# Reading a nanobody interface, residue by residue: a STAS/SEC14 domain case study

The target is a STAS/SEC14 domain-containing protein from Leeuwenhoekiella, and the binder is a nanobody; residues are numbered sequentially along each chain shown.

Target sequence: MNPLKTIKLDFCVLNFYDTFVISEVNEGVNVSKEHIAKAHQTIVDFFGSNTYYGYISLRINDYNVDPTDYLSCPFYDHITGMAIVSDKAIKRETANFERAFFKKSLEVFYTVEEAVNWITTLPTENLNKKADL

Starting nanobody sequence: QVQLQESGGGLVQAGGSLRLSCAASGSISSIDAMGWYRQAPGKEREFVATISSDGLTYYADSVKGRFTISRDNAKNTVYLQMNSLKPEDTAVYYCAVIRIDESTPSGTQKYWGQGTQVTVSS

Co-folded model of the target and the binder:
């Protein structure tokens, strides 16, 4: 599956697909609130402010991020779910912190292919039902 | 008013260990997590580690395997065990109490301590 568009930012690469985006943060980055906001705006510009999408975090590089910087930002309002991908068990195990505070579906995978299969099964009606609830 | 008291900083040789502690006191309605941050001269404050009230941990990749965060819920105290210290770990270390409040525009509030100096000599 080829991306519809690839956008390289100073700190990450975003690969856009029809209903989801794959984010890969660059090696050694200290991710700030400004980085998060820029990535969020770039994604919203692509999908449109009234569209929902899946988010896949491809964690193949080592980088520093404070999970509390993104747990409550408007970024969450537009995602159907979050997939975390890593071939390292330690990185998959630490996602439990994010799972505890994340209000949407969050799952952890070994491979991008597994993550894509899961993220594309998330129905938009779950978001509509959340809005009704 | 939240008050945070850090202790345990100091001078240590590369390869050594230090244990930081931080006690939170005063009026805060809830604490979702406590964490450690650090700031070297001329650099931005950076995330080190956080621990939720339920004991879930998250680490910056640069400190995984060397640093361990823990907490004592009865005392509202967080600890940072720092092993295998390197000169690049030299910084002022700040404790934070974190509220994740979805009802506010910012959503996350951090309350900061005064900081404690950690210096790692080569």
């Amino acid at each position: 599956m080829n991306p519809l568009k690839t956008i390289k930012l100073d700190f990450c690469v975003l690969n856009f697909y029809d209903t989801f985006v794959i984010s890969e943060v660059n090696e050694g980055v200290n991710v700030s609130k400004e980085h998060i906001a820029k990535a969020h705006q770039t994604i919203v510009d692509f999908f449109g402010s009234n569209t929902y999408y899946g988010y896949i975090s491809l964690r193949i590089n080592d980088y520093n991020v404070d999970p509390t910087d993104y747990l409550s930002c408007p970024f969450y309002d537009h995602i159907t779910g979050m997939a975390i991908v890593s071939d390292k068990a330690i990185k998959r195990e630490t996602a439990n912190f994010e799972r505890a505070f994340f209000k949407k579906s969050l799952e952890v995978f070994y491979t991008v292919e597994e993550a894509v299969n899961w993220i594309t099964t998330l129905p938009t009606e779950n978001l509509n039902k959340k809005a009704d609830l | 008013q939240v008050q945070l008291q850090e202790s345990g900083g100091g001078l240590v040789q590369a390869g050594g260990s230090l244990r930081l502690s931080c006690a939170a006191s005063g009026s805060i309605s809830s604490i979702d997590a406590m964490g450690w941050y650090r700031q070297a001269p001329g650099k931005e404050r950076e995330f080190v580690a956080t621990i939720s009230s339920d004991g879930l941990t998250y680490y910056a990749d640069s400190v995984k395997g060397r640093f361990t965060i823990s907490r004592d819920n009865a005392k509202n105290t967080v600890y940072l065990q720092m092993n295998s210290l390197k000169p690049e770990d030299t910084a002022v270390y700040y404790c934070a109490v974190i509220r994740i409040d979805e009802s506010t525009p910012s959503g996350t509030q951090k309350y900061w301590g005064q900081g404690t100096q950690v210096t790692v000599s080569s």

Every structure and every binding effect described here was computed, not measured in a laboratory.

## 1. K110N

K110N, made on the starting design (the first reference), yielded a binder that was predicted to grip the target far less firmly. The reference was kept.

K110 lies in CDR3. In the reference its positive charge formed salt bridges with the target's D66 and D69, and it also hydrogen-bonded to T68, although the target's K33 was a like charge nearby. With N110 the model did not settle on a reliable arrangement, so no new contacts can be read. Asparagine is shorter and uncharged, and the loss of both salt bridges probably accounts for much of the drop.

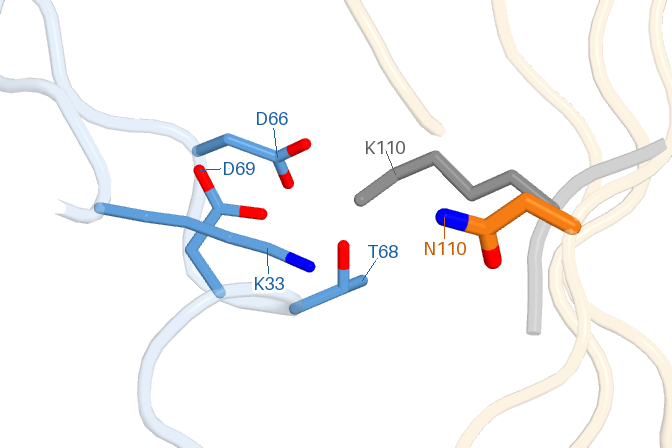
K110N, with the old side chain in gray, the new one in orange and the target's K33, D66, T68 and D69 in blue; the variant is laid onto the earlier design's pose. In every panel, a dashed line is a polar contact in that particular model; the description keeps to bonds found in a majority of the models.

## 2. I100F

Basically, I100F pushed predicted binding nowhere: the variant came out about level with the reference, which stayed in place.

I100, also in CDR3, rested against the target's F101. The substituted F100 kept that contact and added one with T68. Elsewhere, the binder's T108 lost its hydrogen bond to the backbone of T68. Both side chains are hydrophobic, which may be why the larger aromatic ring was tolerated; the contact gained and the one lost may also have offset each other.

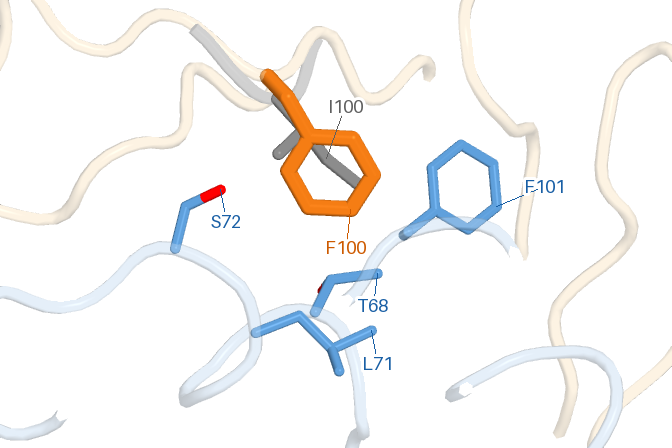
I100F, shown with the target's T68, L71, S72 and F101.

## 3. S52Y

After S52Y, the binder was predicted to hold on to the target much more loosely than the reference did, and the substitution was not carried forward.

S52 sits in CDR2, where its small side chain lay against two aromatic residues of the target, F97 and F101. Tyrosine might look like a natural partner for such a pair, but the model found no dependable placement for the variant, and the contacts of Y52 are therefore unknown. The likeliest reason is size: a serine already in close contact with two rings may leave little space for a third.

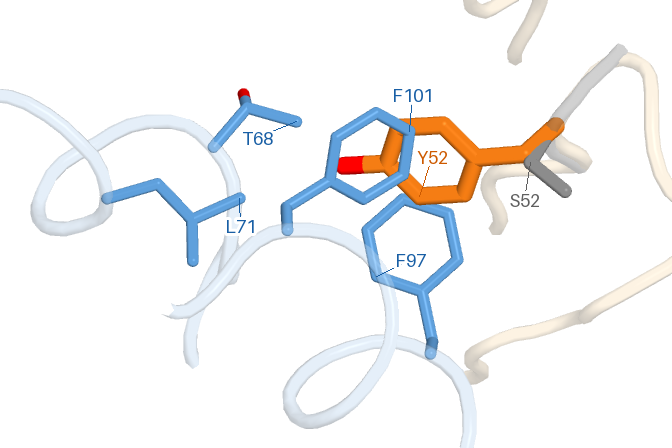
S52Y, laid onto the earlier design's pose, with the target's T68, L71, F97 and F101.

## 4. Y58K

I'd call Y58K a clear loser for binding the target, as far as the prediction goes. The reference did not change.

Y58, at the end of CDR2, had one of the broadest contact surfaces in the binder, touching the target's V65, P67, T94, F97 and E98. Replacing it with lysine left the model without a trustworthy interface. Lysine could in principle have attracted the negative E98, but that possibility did not rescue the variant. Presumably a flexible, charged chain is a poor substitute for an aromatic ring among V65, P67 and F97.

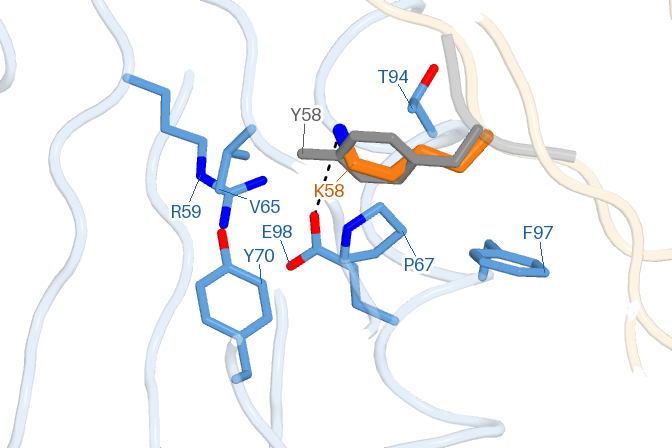
Y58K, shown with the target's R59, V65, P67, Y70, T94, F97 and E98.

## 5. K110Y

The predicted outcome of K110Y for engagement of the target was a large loss, and the reference still had K110.

This substitution returned to the CDR3 lysine that formed salt bridges with the target's D66 and D69 and a hydrogen bond with T68. Tyrosine offers bulk, an aromatic ring and a hydroxyl, but no positive charge. Again, the variant had no pose reliable enough to interpret. Asparagine and tyrosine differ greatly in size, yet both fared badly here; what they share is the missing charge, which points to the aspartates as the reason for needing lysine.

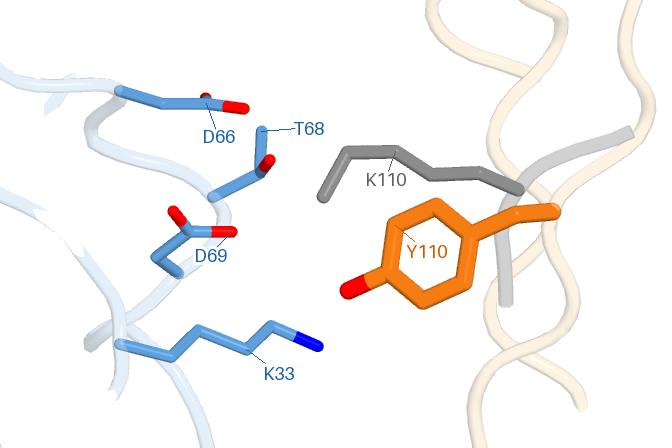
K110Y, laid onto the earlier design's pose, with the target's K33, D66, T68 and D69.

## 6. I98V

Predicted binding strength for the I98V variant seemed far lower than for the reference, so isoleucine was retained.

I98 belongs to CDR3, and its one listed contact was with the target's T68. Valine is also hydrophobic and branched, only one carbon smaller, yet the model gave no firm pose for the variant. Lost hydrophobic reach may have contributed, but a single contact with T68 does not explain so large an effect from so small a change.

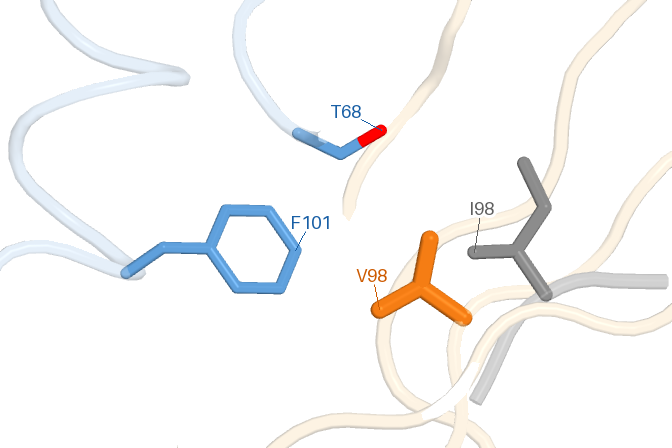
I98V, shown with the target's T68 and F101.

## 7. L56K

L56K yielded a binder that, compared with the reference, was predicted to grip the target less firmly. Leucine stayed.

L56, in CDR2, lay against the target's N96 and F97. K56 kept both contacts and even added A100, so its own contact list grew. In CDR3, however, T108 lost its hydrogen bond to the backbone of T68, and K110 lost its hydrogen bond to T68. Placing a charged group against F97 and A100 was probably unfavorable, since neither offers it a partner of opposite charge.

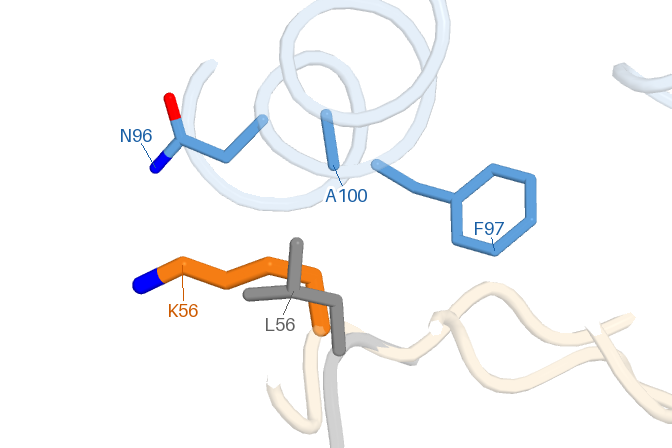
L56K, shown with the target's N96, F97 and A100.

## 8. Y58D

Basically, Y58D pushed predicted binding downward, and the reference kept its tyrosine.

This time the model did give readable contacts. Where Y58 had touched V65, P67, T94, F97 and E98, D58 touched only P67 and F97, and its negative charge sat close to the like charge of the target's E98. The binder's E46 gained a hydrogen bond to N64, but this did not make up the difference. The loss probably reflects aspartate's small, charged side chain, which covers less hydrophobic surface and faces repulsion from E98.

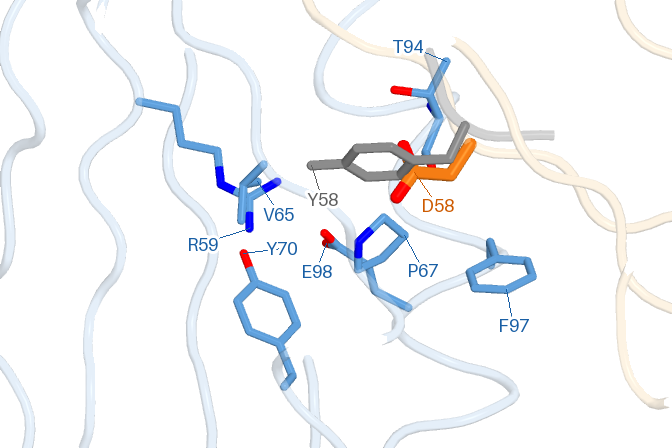
Y58D, shown with the target's R59, V65, P67, Y70, T94, F97 and E98.

## 9. T108R

After T108R, the binder was predicted to hold on to the target far more loosely than the reference did, and threonine remained.

T108 is a compact CDR3 residue that did several jobs: its side chain hydrogen-bonded to the backbone of the target's T68 and to S72, and it also rested against T68. Arginine can form hydrogen bonds too, but it is much longer and positively charged. No convincing arrangement emerged for it. A large side chain probably could not fit where a small polar one had made such close contacts.

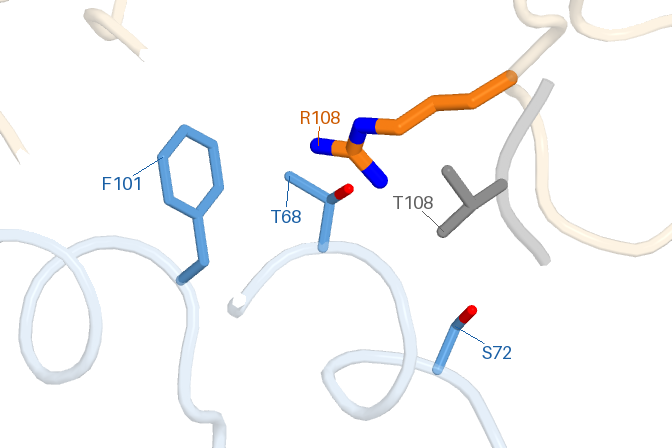
T108R, laid onto the earlier design's pose, with the target's T68, S72 and F101.

## 10. E102H

I'd call E102H a winner for binding the target, by prediction. It was carried forward, and the starting design plus E102H became the new reference.

E102, in CDR3, had paired with the target's K103 through a salt bridge. H102 gave up that charge pairing but still lay against K103, reached Y76, and made side-chain hydrogen bonds to the backbone of L71 and F101. K110 lost its hydrogen bond to T68 while keeping its salt bridges. The improvement suggests that histidine's mix of ring surface and hydrogen-bonding ability was worth more here than one charge pair.

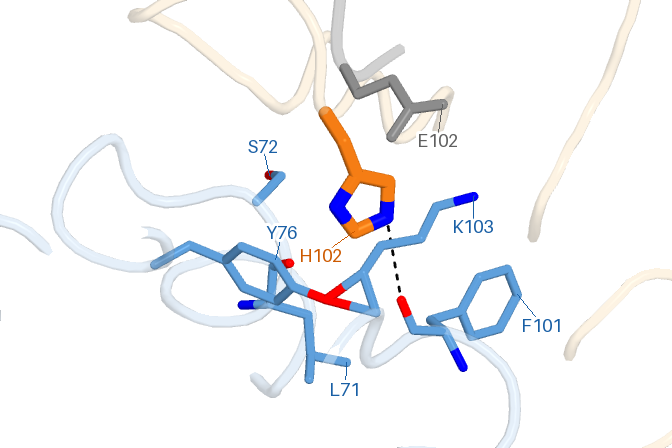
E102H, shown with the target's L71, S72, Y76, F101 and K103.

## 11. Y58F

The predicted outcome of Y58F for engagement of the target was an improvement. The reference now carried both E102H and Y58F.

The two side chains differ only by a hydroxyl group. F58 kept every contact of Y58, with the target's V65, P67, T94, F97 and E98, and the neighboring T50 gained a contact with P67. The tyrosine hydroxyl had shown no hydrogen bond to the target, so removing it probably spared the binder the cost of burying a polar group without a partner.

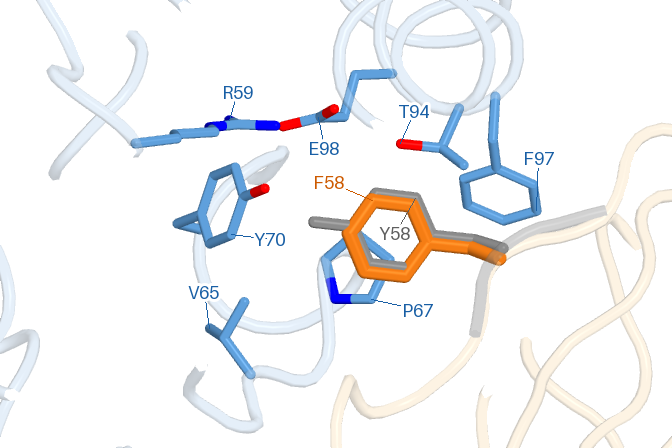
Y58F, shown with the target's R59, V65, P67, Y70, T94, F97 and E98.

## 12. F58W

Predicted binding strength for the F58W variant seemed lower than for the reference, so F58 was kept.

On contacts alone, tryptophan looked promising. W58 still touched the target's V65, P67, T94, F97 and E98, and its side chain added a hydrogen bond to the backbone of V65. The only listed loss was distant, between H102 and Y76. The contacts therefore do not readily explain the decline; the larger ring system may simply have fitted this surface less well.

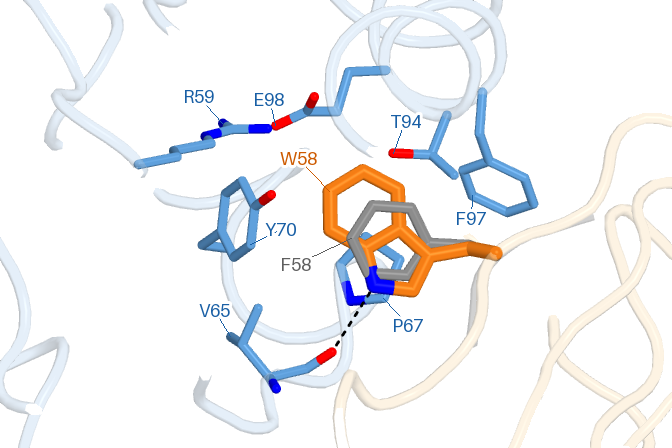
F58W, shown with the target's R59, V65, P67, Y70, T94, F97 and E98.

## 13. I100T

I100T yielded a binder that was predicted to grip the target far less firmly than the reference, which kept isoleucine.

In the current reference, I100 touched both T68 and F101 of the target. Threonine is branched like isoleucine, but it is smaller and carries a hydroxyl group. The model gave no settled pose for it, so the fate of those two contacts is unknown. The likely reason is lost hydrophobic surface against F101, a cost that the earlier I100F substitution did not incur.

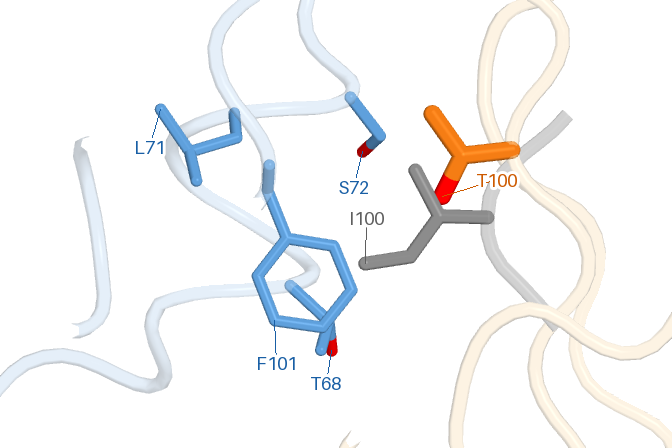
I100T, shown with the target's T68, L71, S72 and F101.

## 14. H102Y

Basically, H102Y pushed predicted binding nowhere. It was about level with the reference, and H102 was retained.

Y102 kept the side-chain hydrogen bond to the backbone of the target's F101 and the contact with K103. It lost the hydrogen bond to the backbone of L71 and the contact with Y76, but gained one with S72. Elsewhere, a hydrogen bond from the backbone of T108 to S72 disappeared. Tyrosine, like histidine, combines a ring with a polar group, which may explain why it served about as well.

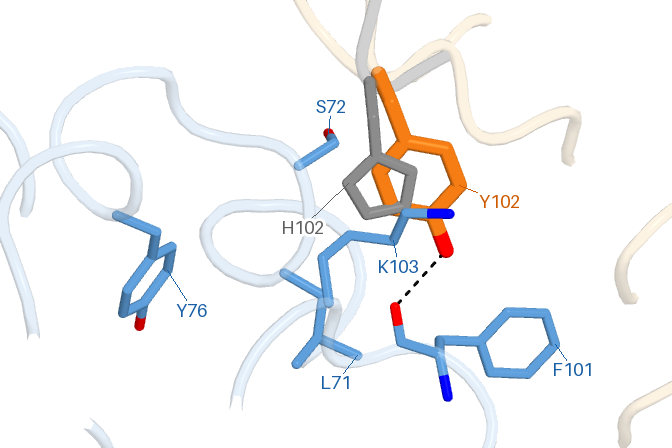
H102Y, shown with the target's L71, S72, Y76, F101 and K103.

## 15. I100Y

After I100Y, the binder was predicted to hold on to the target far more loosely than the reference did, so I100 stayed.

Y100 kept its contact with F101 and added S72 and K103, but lost T68. K110 regained a hydrogen bond to T68. Against that, E46 lost its hydrogen bond to N30, T50 its contact with P67, and L56 its contact with N96. Phenylalanine had been tolerated here in the starting design, so the added hydroxyl is a plausible culprit, though the two were tested in different backgrounds.

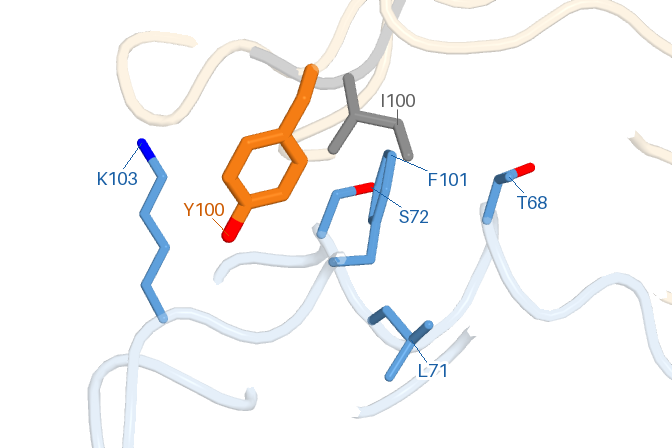
I100Y, shown with the target's T68, L71, S72, F101 and K103.

## 16. H102F

I'd call H102F a loser for binding the target, again by prediction, and histidine was kept.

F102 of the binder touched the target's L71, F101 and K103, so it was hardly short of neighbors. What it lacked were the side-chain hydrogen bonds that H102 had made to the backbone of L71 and F101; the contact with Y76 was gone as well. Since tyrosine, which kept the bond to F101, had held level, the missing polar group is the likely reason for the loss.

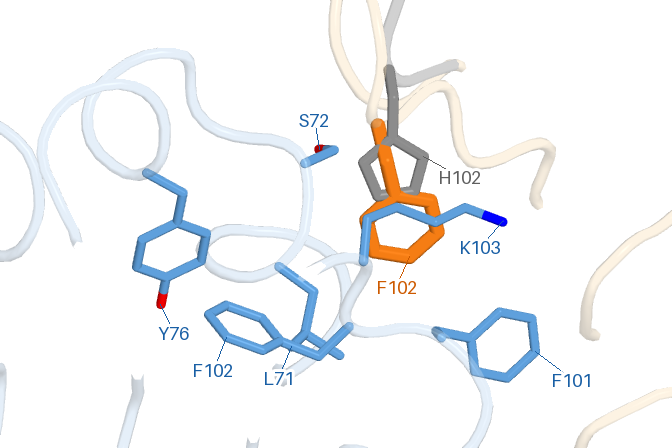
H102F, shown with the target's L71, S72, Y76, F101, F102 and K103.

## The resulting design

The overall best was the starting nanobody with E102H + Y58F, predicted to bind far better than the starting design.

Final nanobody sequence: QVQLQESGGGLVQAGGSLRLSCAASGSISSIDAMGWYRQAPGKEREFVATISSDGLTFYADSVKGRFTISRDNAKNTVYLQMNSLKPEDTAVYYCAVIRIDHSTPSGTQKYWGQGTQVTVSS

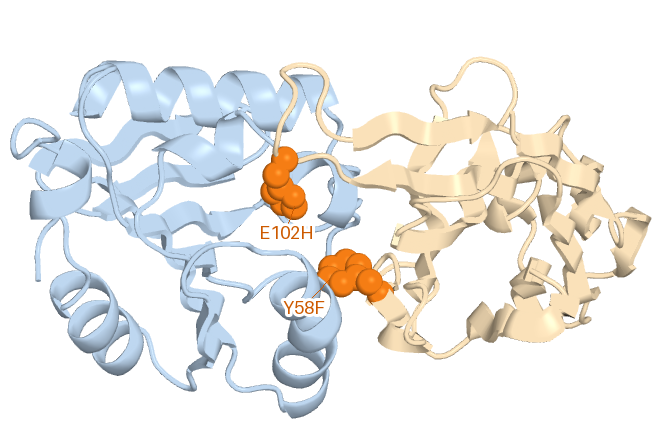
The whole final complex, with the target in pale blue, the binder in pale orange and the side chains that differ from the start as orange spheres.

## What this target wants from a binder

The predictions favor a flat, purely hydrophobic aromatic at position 58, facing the target's V65, P67, T94, F97 and E98. Phenylalanine did better than tyrosine and tryptophan, while lysine and aspartate both lost ground. Nearby, position 56 favored leucine over lysine beside N96 and F97, and position 52 favored a small serine over tyrosine.

In CDR3, position 110 favored lysine, whose charge meets D66 and D69; neither a small polar nor a large aromatic replacement sufficed. Its hydrogen bond to T68 seemed less important, being absent from the improved design and present in the much weaker I100Y variant. Position 102 favored a ring that can also hydrogen-bond to the target's backbone: histidine and tyrosine were level, while phenylalanine was worse. Position 100 favored a hydrophobic side chain, isoleucine or perhaps phenylalanine, over threonine or tyrosine. Position 108 favored compact threonine over arginine. Position 98 favored isoleucine even over valine, for reasons the contacts leave open.

The things to avoid, then, are charge against the hydrophobic patch around F97, bulk where small residues sit close, and hydroxyl groups at positions 58 and 100. A longer contact list is not a reliable guide: L56K and F58W both gained contacts of their own and were still predicted to bind less well. Other interface residues, such as F47 against V65, D66 and P67, were never varied, so their importance remains untested.